User: Which surface does this minibinder cover on its target, the very short patch repair endonuclease from Salinibacter?

Target: MSKETESQDHLSPEERSELMSRINSTETEPEQLTRSLLHREGYRFRKNVSDLPGTPDVVLPKYDTVIFVHGCYWHRHDCRKGQSVPTKNREFWLEKFERNVERDNENEKALRELGWQVLTVWECELNDDPVKALDRVMKKLDVQVNDT

Starting binder: SRKEEEERRQKRLLRILLFVLAYRFRKNNPGDEEAIREVDEFIFELMDAIDNSKDWKEAVGKIAAEGASVDYENERARRMIRYIARRVERFLAQ

Advisor: Its first helix lies across a helical patch where the target's hydrophobic Leu33, Leu37, Pro130, Val131, Leu134 and Met138 sit among polar residues such as Gln32, Ser36, Arg40 and Asp135. All structures and binding effects here are computed, not measured. Each mutant is built on and compared with the best design so far, called the reference.

User: What does Arg26Met do?

Advisor: The binder's Arg26, in helix 1, has no lasting target contact. Predicted binding is improved, and this mutant becomes the reference. Methionine finds no steady partner either, so contacts do not explain the gain.

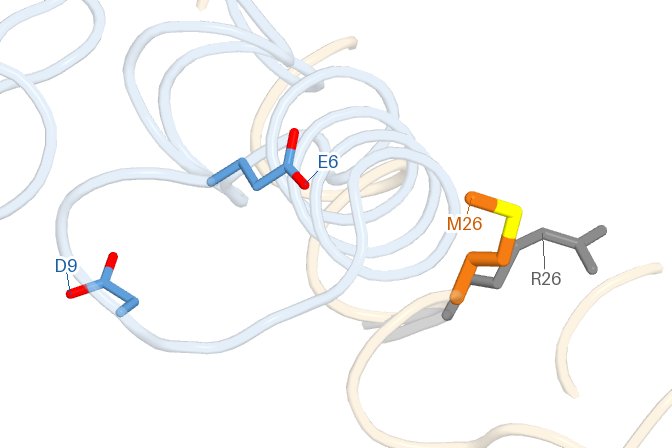
Arg26Met, with the old side chain gray, the new one orange, and target residues Glu6 and Asp9 blue. Here and below, any dashes link polar atoms that lie close in one sampled model; the description keeps to bonds found in a majority of the models.

User: And Leu13Met?

Advisor: Leu13, on binder helix 1, rests against the target's Val131 and Asp135. The mutation is predicted to be harmless but no help, and is not kept. Methionine retains both contacts, while binder Arg9 gains a salt bridge to Asp135. Either hydrophobic side chain seems adequate.

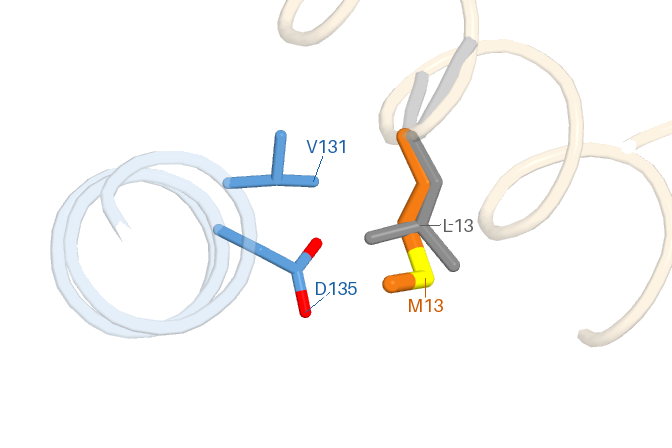
Leu13Met beside target Val131 and Asp135.

User: What about Tyr23Phe?

Advisor: Tyr23, further along that helix, lies against target Gln32 and Leu33 and hydrogen-bonds to Gln32. The mutant outperforms the reference in silico and replaces it. Phenylalanine loses the hydrogen bond but touches both residues, plus target Glu29. The ring apparently matters more than the hydroxyl, whose bond may not repay the cost of shedding water.

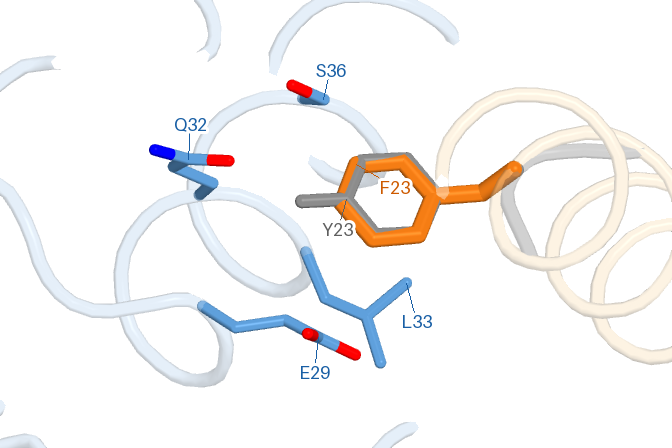
Tyr23Phe, the old binder overlaid on the new pose, with target Glu29, Gln32, Leu33 and Ser36.

User: How do Arg12Met and Phe23Val fare together?

Advisor: The binder's Arg12, in helix 1, forms a salt bridge with target Asp135 and leans on Met138 and Lys139; Phe23 covers target Glu29, Gln32 and Leu33. Predicted binding is greatly reduced, so both residues stay. No reliable binding arrangement emerges. Losing the charge, the ring or both could be responsible.

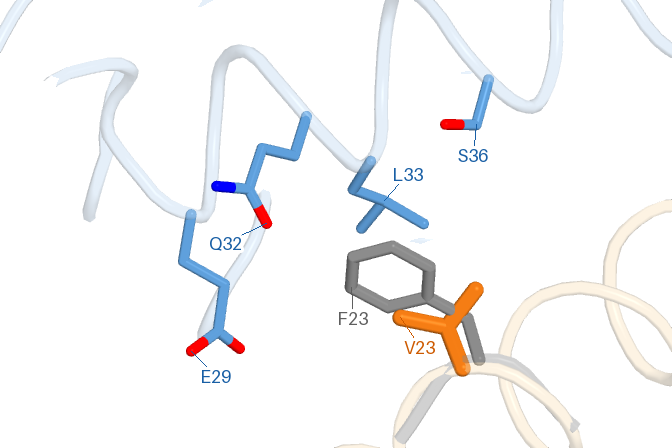
Phe23Val, overlaid on the earlier pose, with target Glu29, Gln32, Leu33 and Ser36.

User: And Phe23Tyr with Lys27Asn?

Advisor: Lys27, a helical turn from the binder's Phe23, shares two of its target partners, touching Glu29 and hydrogen-bonding to Gln32. This mutant scores below the reference and is dropped. Tyrosine bonds to Gln32 again, the shorter asparagine only grazes Glu29, and binder Arg24 gains a salt bridge to Glu29. The returning hydroxyl plausibly hurts, though asparagine may too.

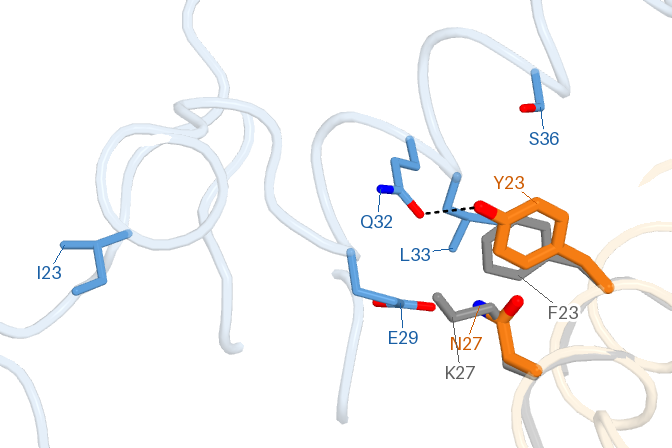
Phe23Tyr and Lys27Asn near target Glu29, Gln32, Leu33 and Ser36.

User: What happens with Phe19Trp?

Advisor: Phe19, in binder helix 1, sits against target Leu33, Ser36, Leu37 and Arg40. Predicted binding is essentially unchanged, and phenylalanine stays. Tryptophan trades Leu33 for target Leu19 and hydrogen-bonds to Ser36. The binder shifts, reaching target Leu11, Met20 and Ile23. The larger ring seems to be accommodated, but extra contacts need not bring a gain.

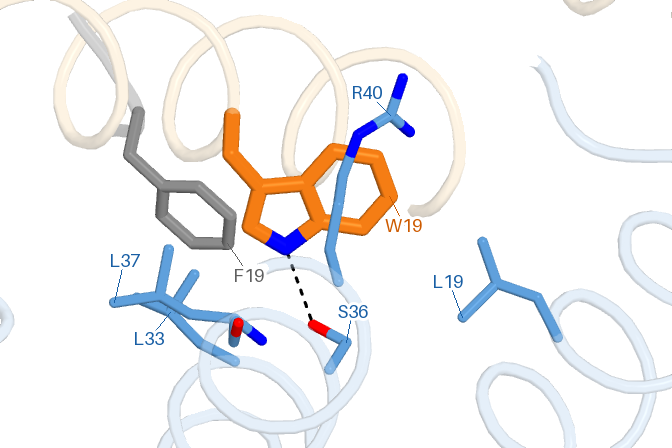
Phe19Trp among target Leu19, Leu33, Ser36, Leu37 and Arg40.

User: What about Leu17Met with Phe23Tyr?

Advisor: In binder helix 1, Leu17 touches target Val131, while Phe23 meets Glu29, Gln32 and Leu33. The pair underperforms in silico and is set aside. Methionine hardly reaches Val131, and tyrosine bonds to Gln32 but packs only against Leu33. Looser packing at either site could explain the loss.

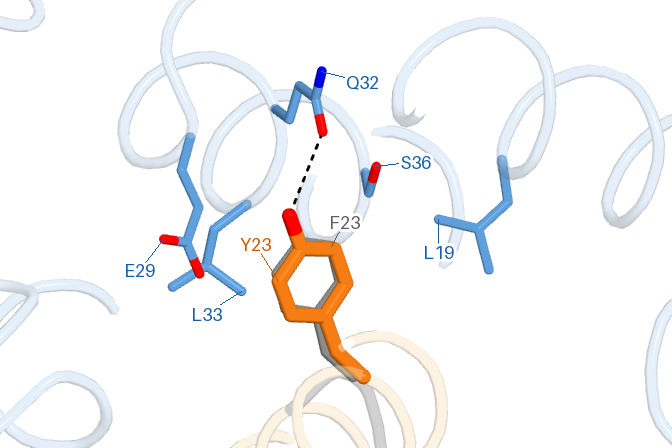
Phe23Tyr with target Leu19, Glu29, Gln32, Leu33 and Ser36.

User: And Arg37Lys?

Advisor: Arg37, in binder helix 2, makes no persistent target contact. The mutant scores about level with the reference, which stands. Lysine is similarly unengaged and keeps the positive charge, so probably little changes.

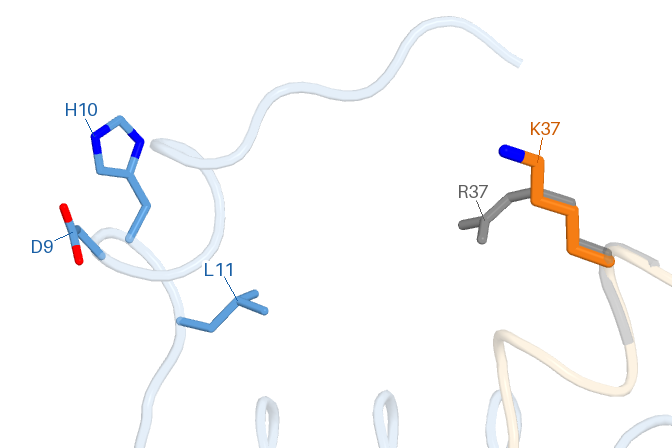
Arg37Lys with target Asp9, His10 and Leu11.

User: What does Arg12Gln do?

Advisor: The binder's Arg12 pairs with target Asp135 and lies along Met138 and Lys139. The mutation is predicted to be very harmful and is rejected. Glutamine keeps only Met138, and the binder shifts. Its Arg9 takes over Asp135 but also approaches the like-charged target Lys139. This suggests that a long, positive side chain at position 12 holds the helix in place.

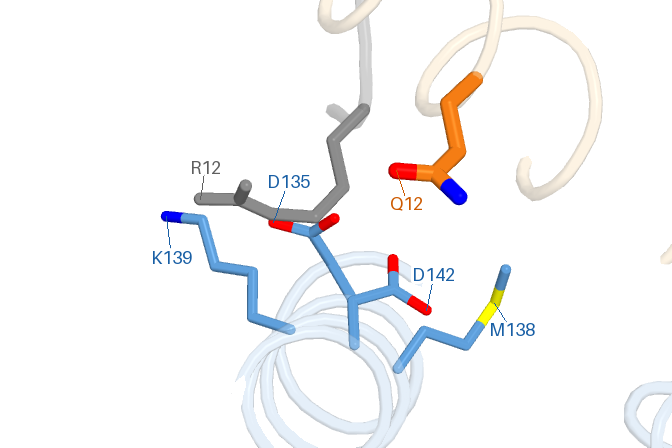
Arg12Gln beside target Asp135, Met138, Lys139 and Asp142.

User: How about Arg76Leu with Arg86Glu?

Advisor: Both arginines belong to binder helix 4, and neither steadily touches the target. The mutant scores above the reference, so both mutations carry forward. The new residues also lack lasting target contacts, leaving the gain unexplained and each one's share unknown.

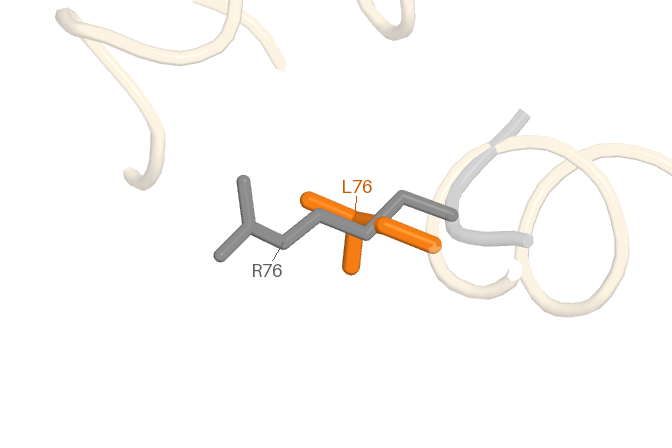
Arg76Leu, with no target residue near enough to draw.

User: And Phe19Ala with Val20Arg?

Advisor: The binder's Phe19 covers target Leu33, Ser36, Leu37 and Arg40, and its neighbor Val20 rests on target Pro130. This mutant falls far below the reference in silico and is discarded. It cannot be placed on the target with confidence. Alanine may leave a gap, and arginine may force charge into a hydrophobic spot.

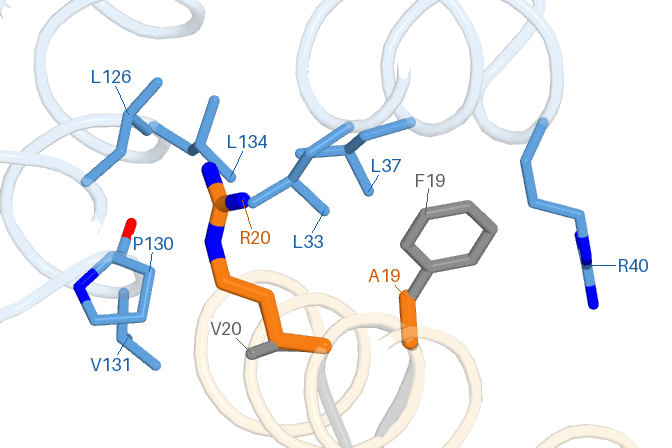
Phe19Ala and Val20Arg, overlaid on the earlier pose, near target Leu33, Leu37, Arg40 and Pro130.

User: What about Ile16Arg with Phe23Tyr?

Advisor: Ile16, on binder helix 1, nestles among target Leu37, Val131, Leu134, Asp135 and Met138, while Phe23 contacts Glu29, Gln32 and Leu33. Predicted binding is sharply reduced, and neither mutation is kept. The modelled complex is too uncertain to read contacts from. Other Tyr23 designs still dock, so burying arginine among hydrophobic residues is the likelier problem, although it is not tested alone.

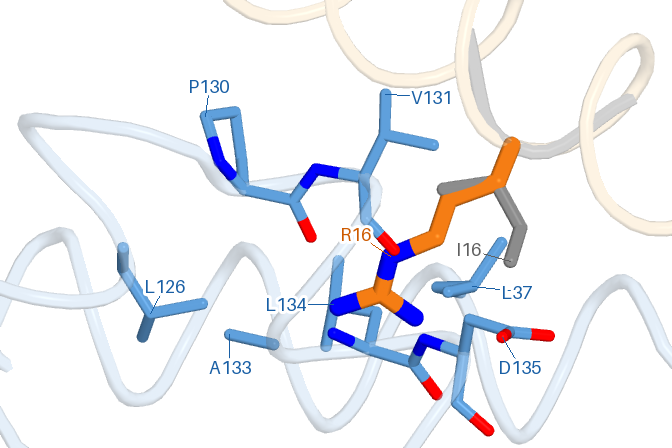
Ile16Arg, overlaid on the earlier pose, near target Leu37, Val131, Leu134 and Asp135.

User: What does Met47Tyr do?

Advisor: Met47, in binder helix 2, just brushes target Arg40. Predicted binding is about unchanged, so the reference stands. Tyrosine settles against Arg40, but that contact alone seems to add little.

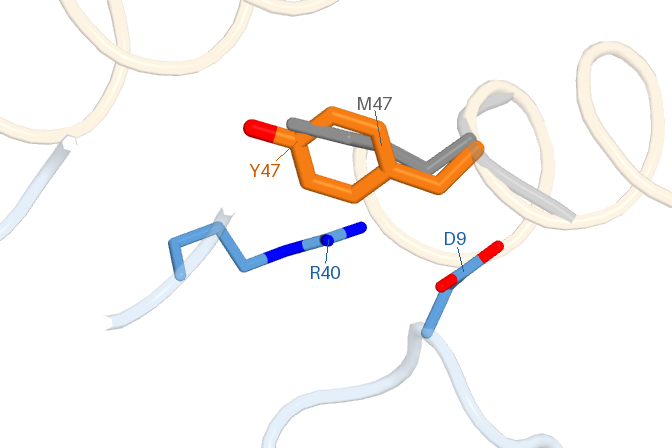
Met47Tyr, the old binder overlaid on the new pose, with target Asp9 and Arg40.

User: And Phe19His with Met47Tyr?

Advisor: The binder's Phe19 meets target Leu33, Ser36, Leu37 and Arg40, while Met47 skims Arg40. The combination is predicted to be helpful and becomes the reference. Histidine gives up Leu33 but hydrogen-bonds to Ser36, Arg40 and the Leu37 backbone, and tyrosine now also bonds to Arg40. A compact polar ring appears to suit this partly polar site. Since Met47Tyr alone is neutral, histidine makes the difference, though it may need the tyrosine.

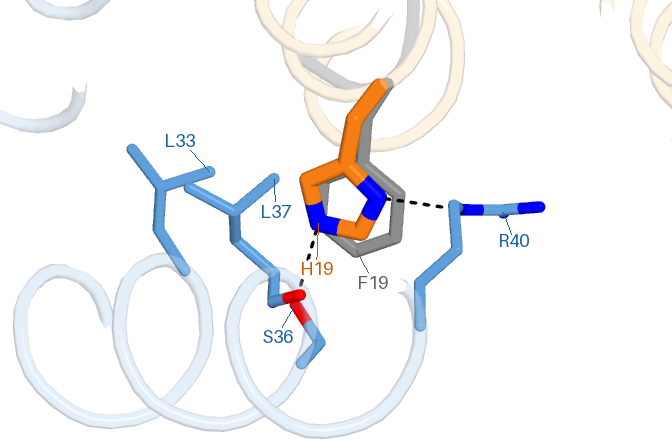
Phe19His among target Leu33, Ser36, Leu37 and Arg40.

User: How about Val20Ser with Arg24Gln?

Advisor: On binder helix 1, Val20 touches target Pro130, and Arg24 hydrogen-bonds to the backbone of target Leu126. The mutant scores far below the reference and is not adopted. Serine still meets Pro130, but glutamine loses the backbone bond and merely grazes target Leu33. The binder shifts: its Arg12 trades target Asp135 for Asp142, and its His19 no longer packs against Arg40. Either mutation might loosen an anchor that positions the helix.

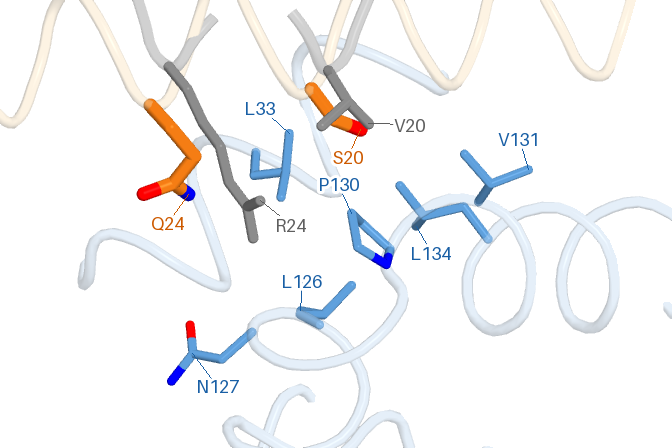
Val20Ser and Arg24Gln near target Leu33, Leu126 and Pro130.

User: Which design is best overall?

Advisor: The one carrying Phe19His, Tyr23Phe, Arg26Met, Met47Tyr, Arg76Leu and Arg86Glu. Its predicted binding is greatly improved over the start, and its interface is modelled with confidence.

Final binder: SRKEEEERRQKRLLRILLHVLAFRFMKNNPGDEEAIREVDEFIFELYDAIDNSKDWKEAVGKIAAEGASVDYENELARRMIRYIAERVERFLAQ

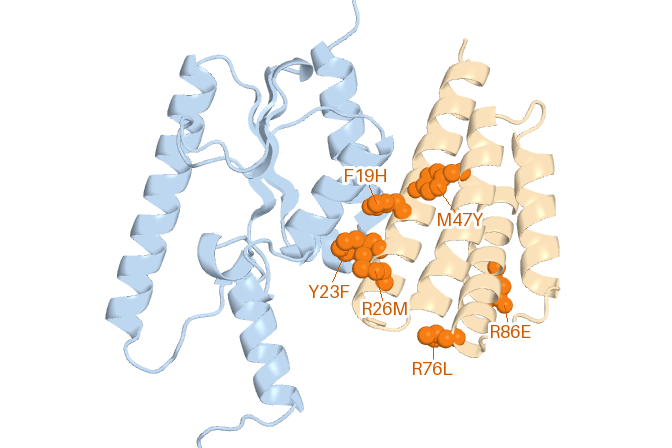
The final complex, with the target pale blue, the binder pale orange, and side chains that differ from the start as orange spheres.

User: So what does this target want from a binder?

Advisor: The predictions favor a helix with hydrophobic residues at binder positions 13, 16, 17 and 20, facing the patch around target Val131, and phenylalanine rather than tyrosine at 23, against target Leu33. Around these, binder Arg12 pairs with target Asp135, Arg15 with Glu41, Arg24 with the Leu126 backbone and Lys27 with Gln32, though only Arg12 is tested alone. Target Ser36 and Arg40 are best served by hydrogen-bonding rings, the binder's His19 and Tyr47 together.

The predictions disfavor removing the positive charge at binder position 12. From paired mutations, and so less certainly, they also argue against arginine at 16 or 20, small side chains at 19 or 23, and a polar residue at 20 combined with a shorter, neutral one at 24.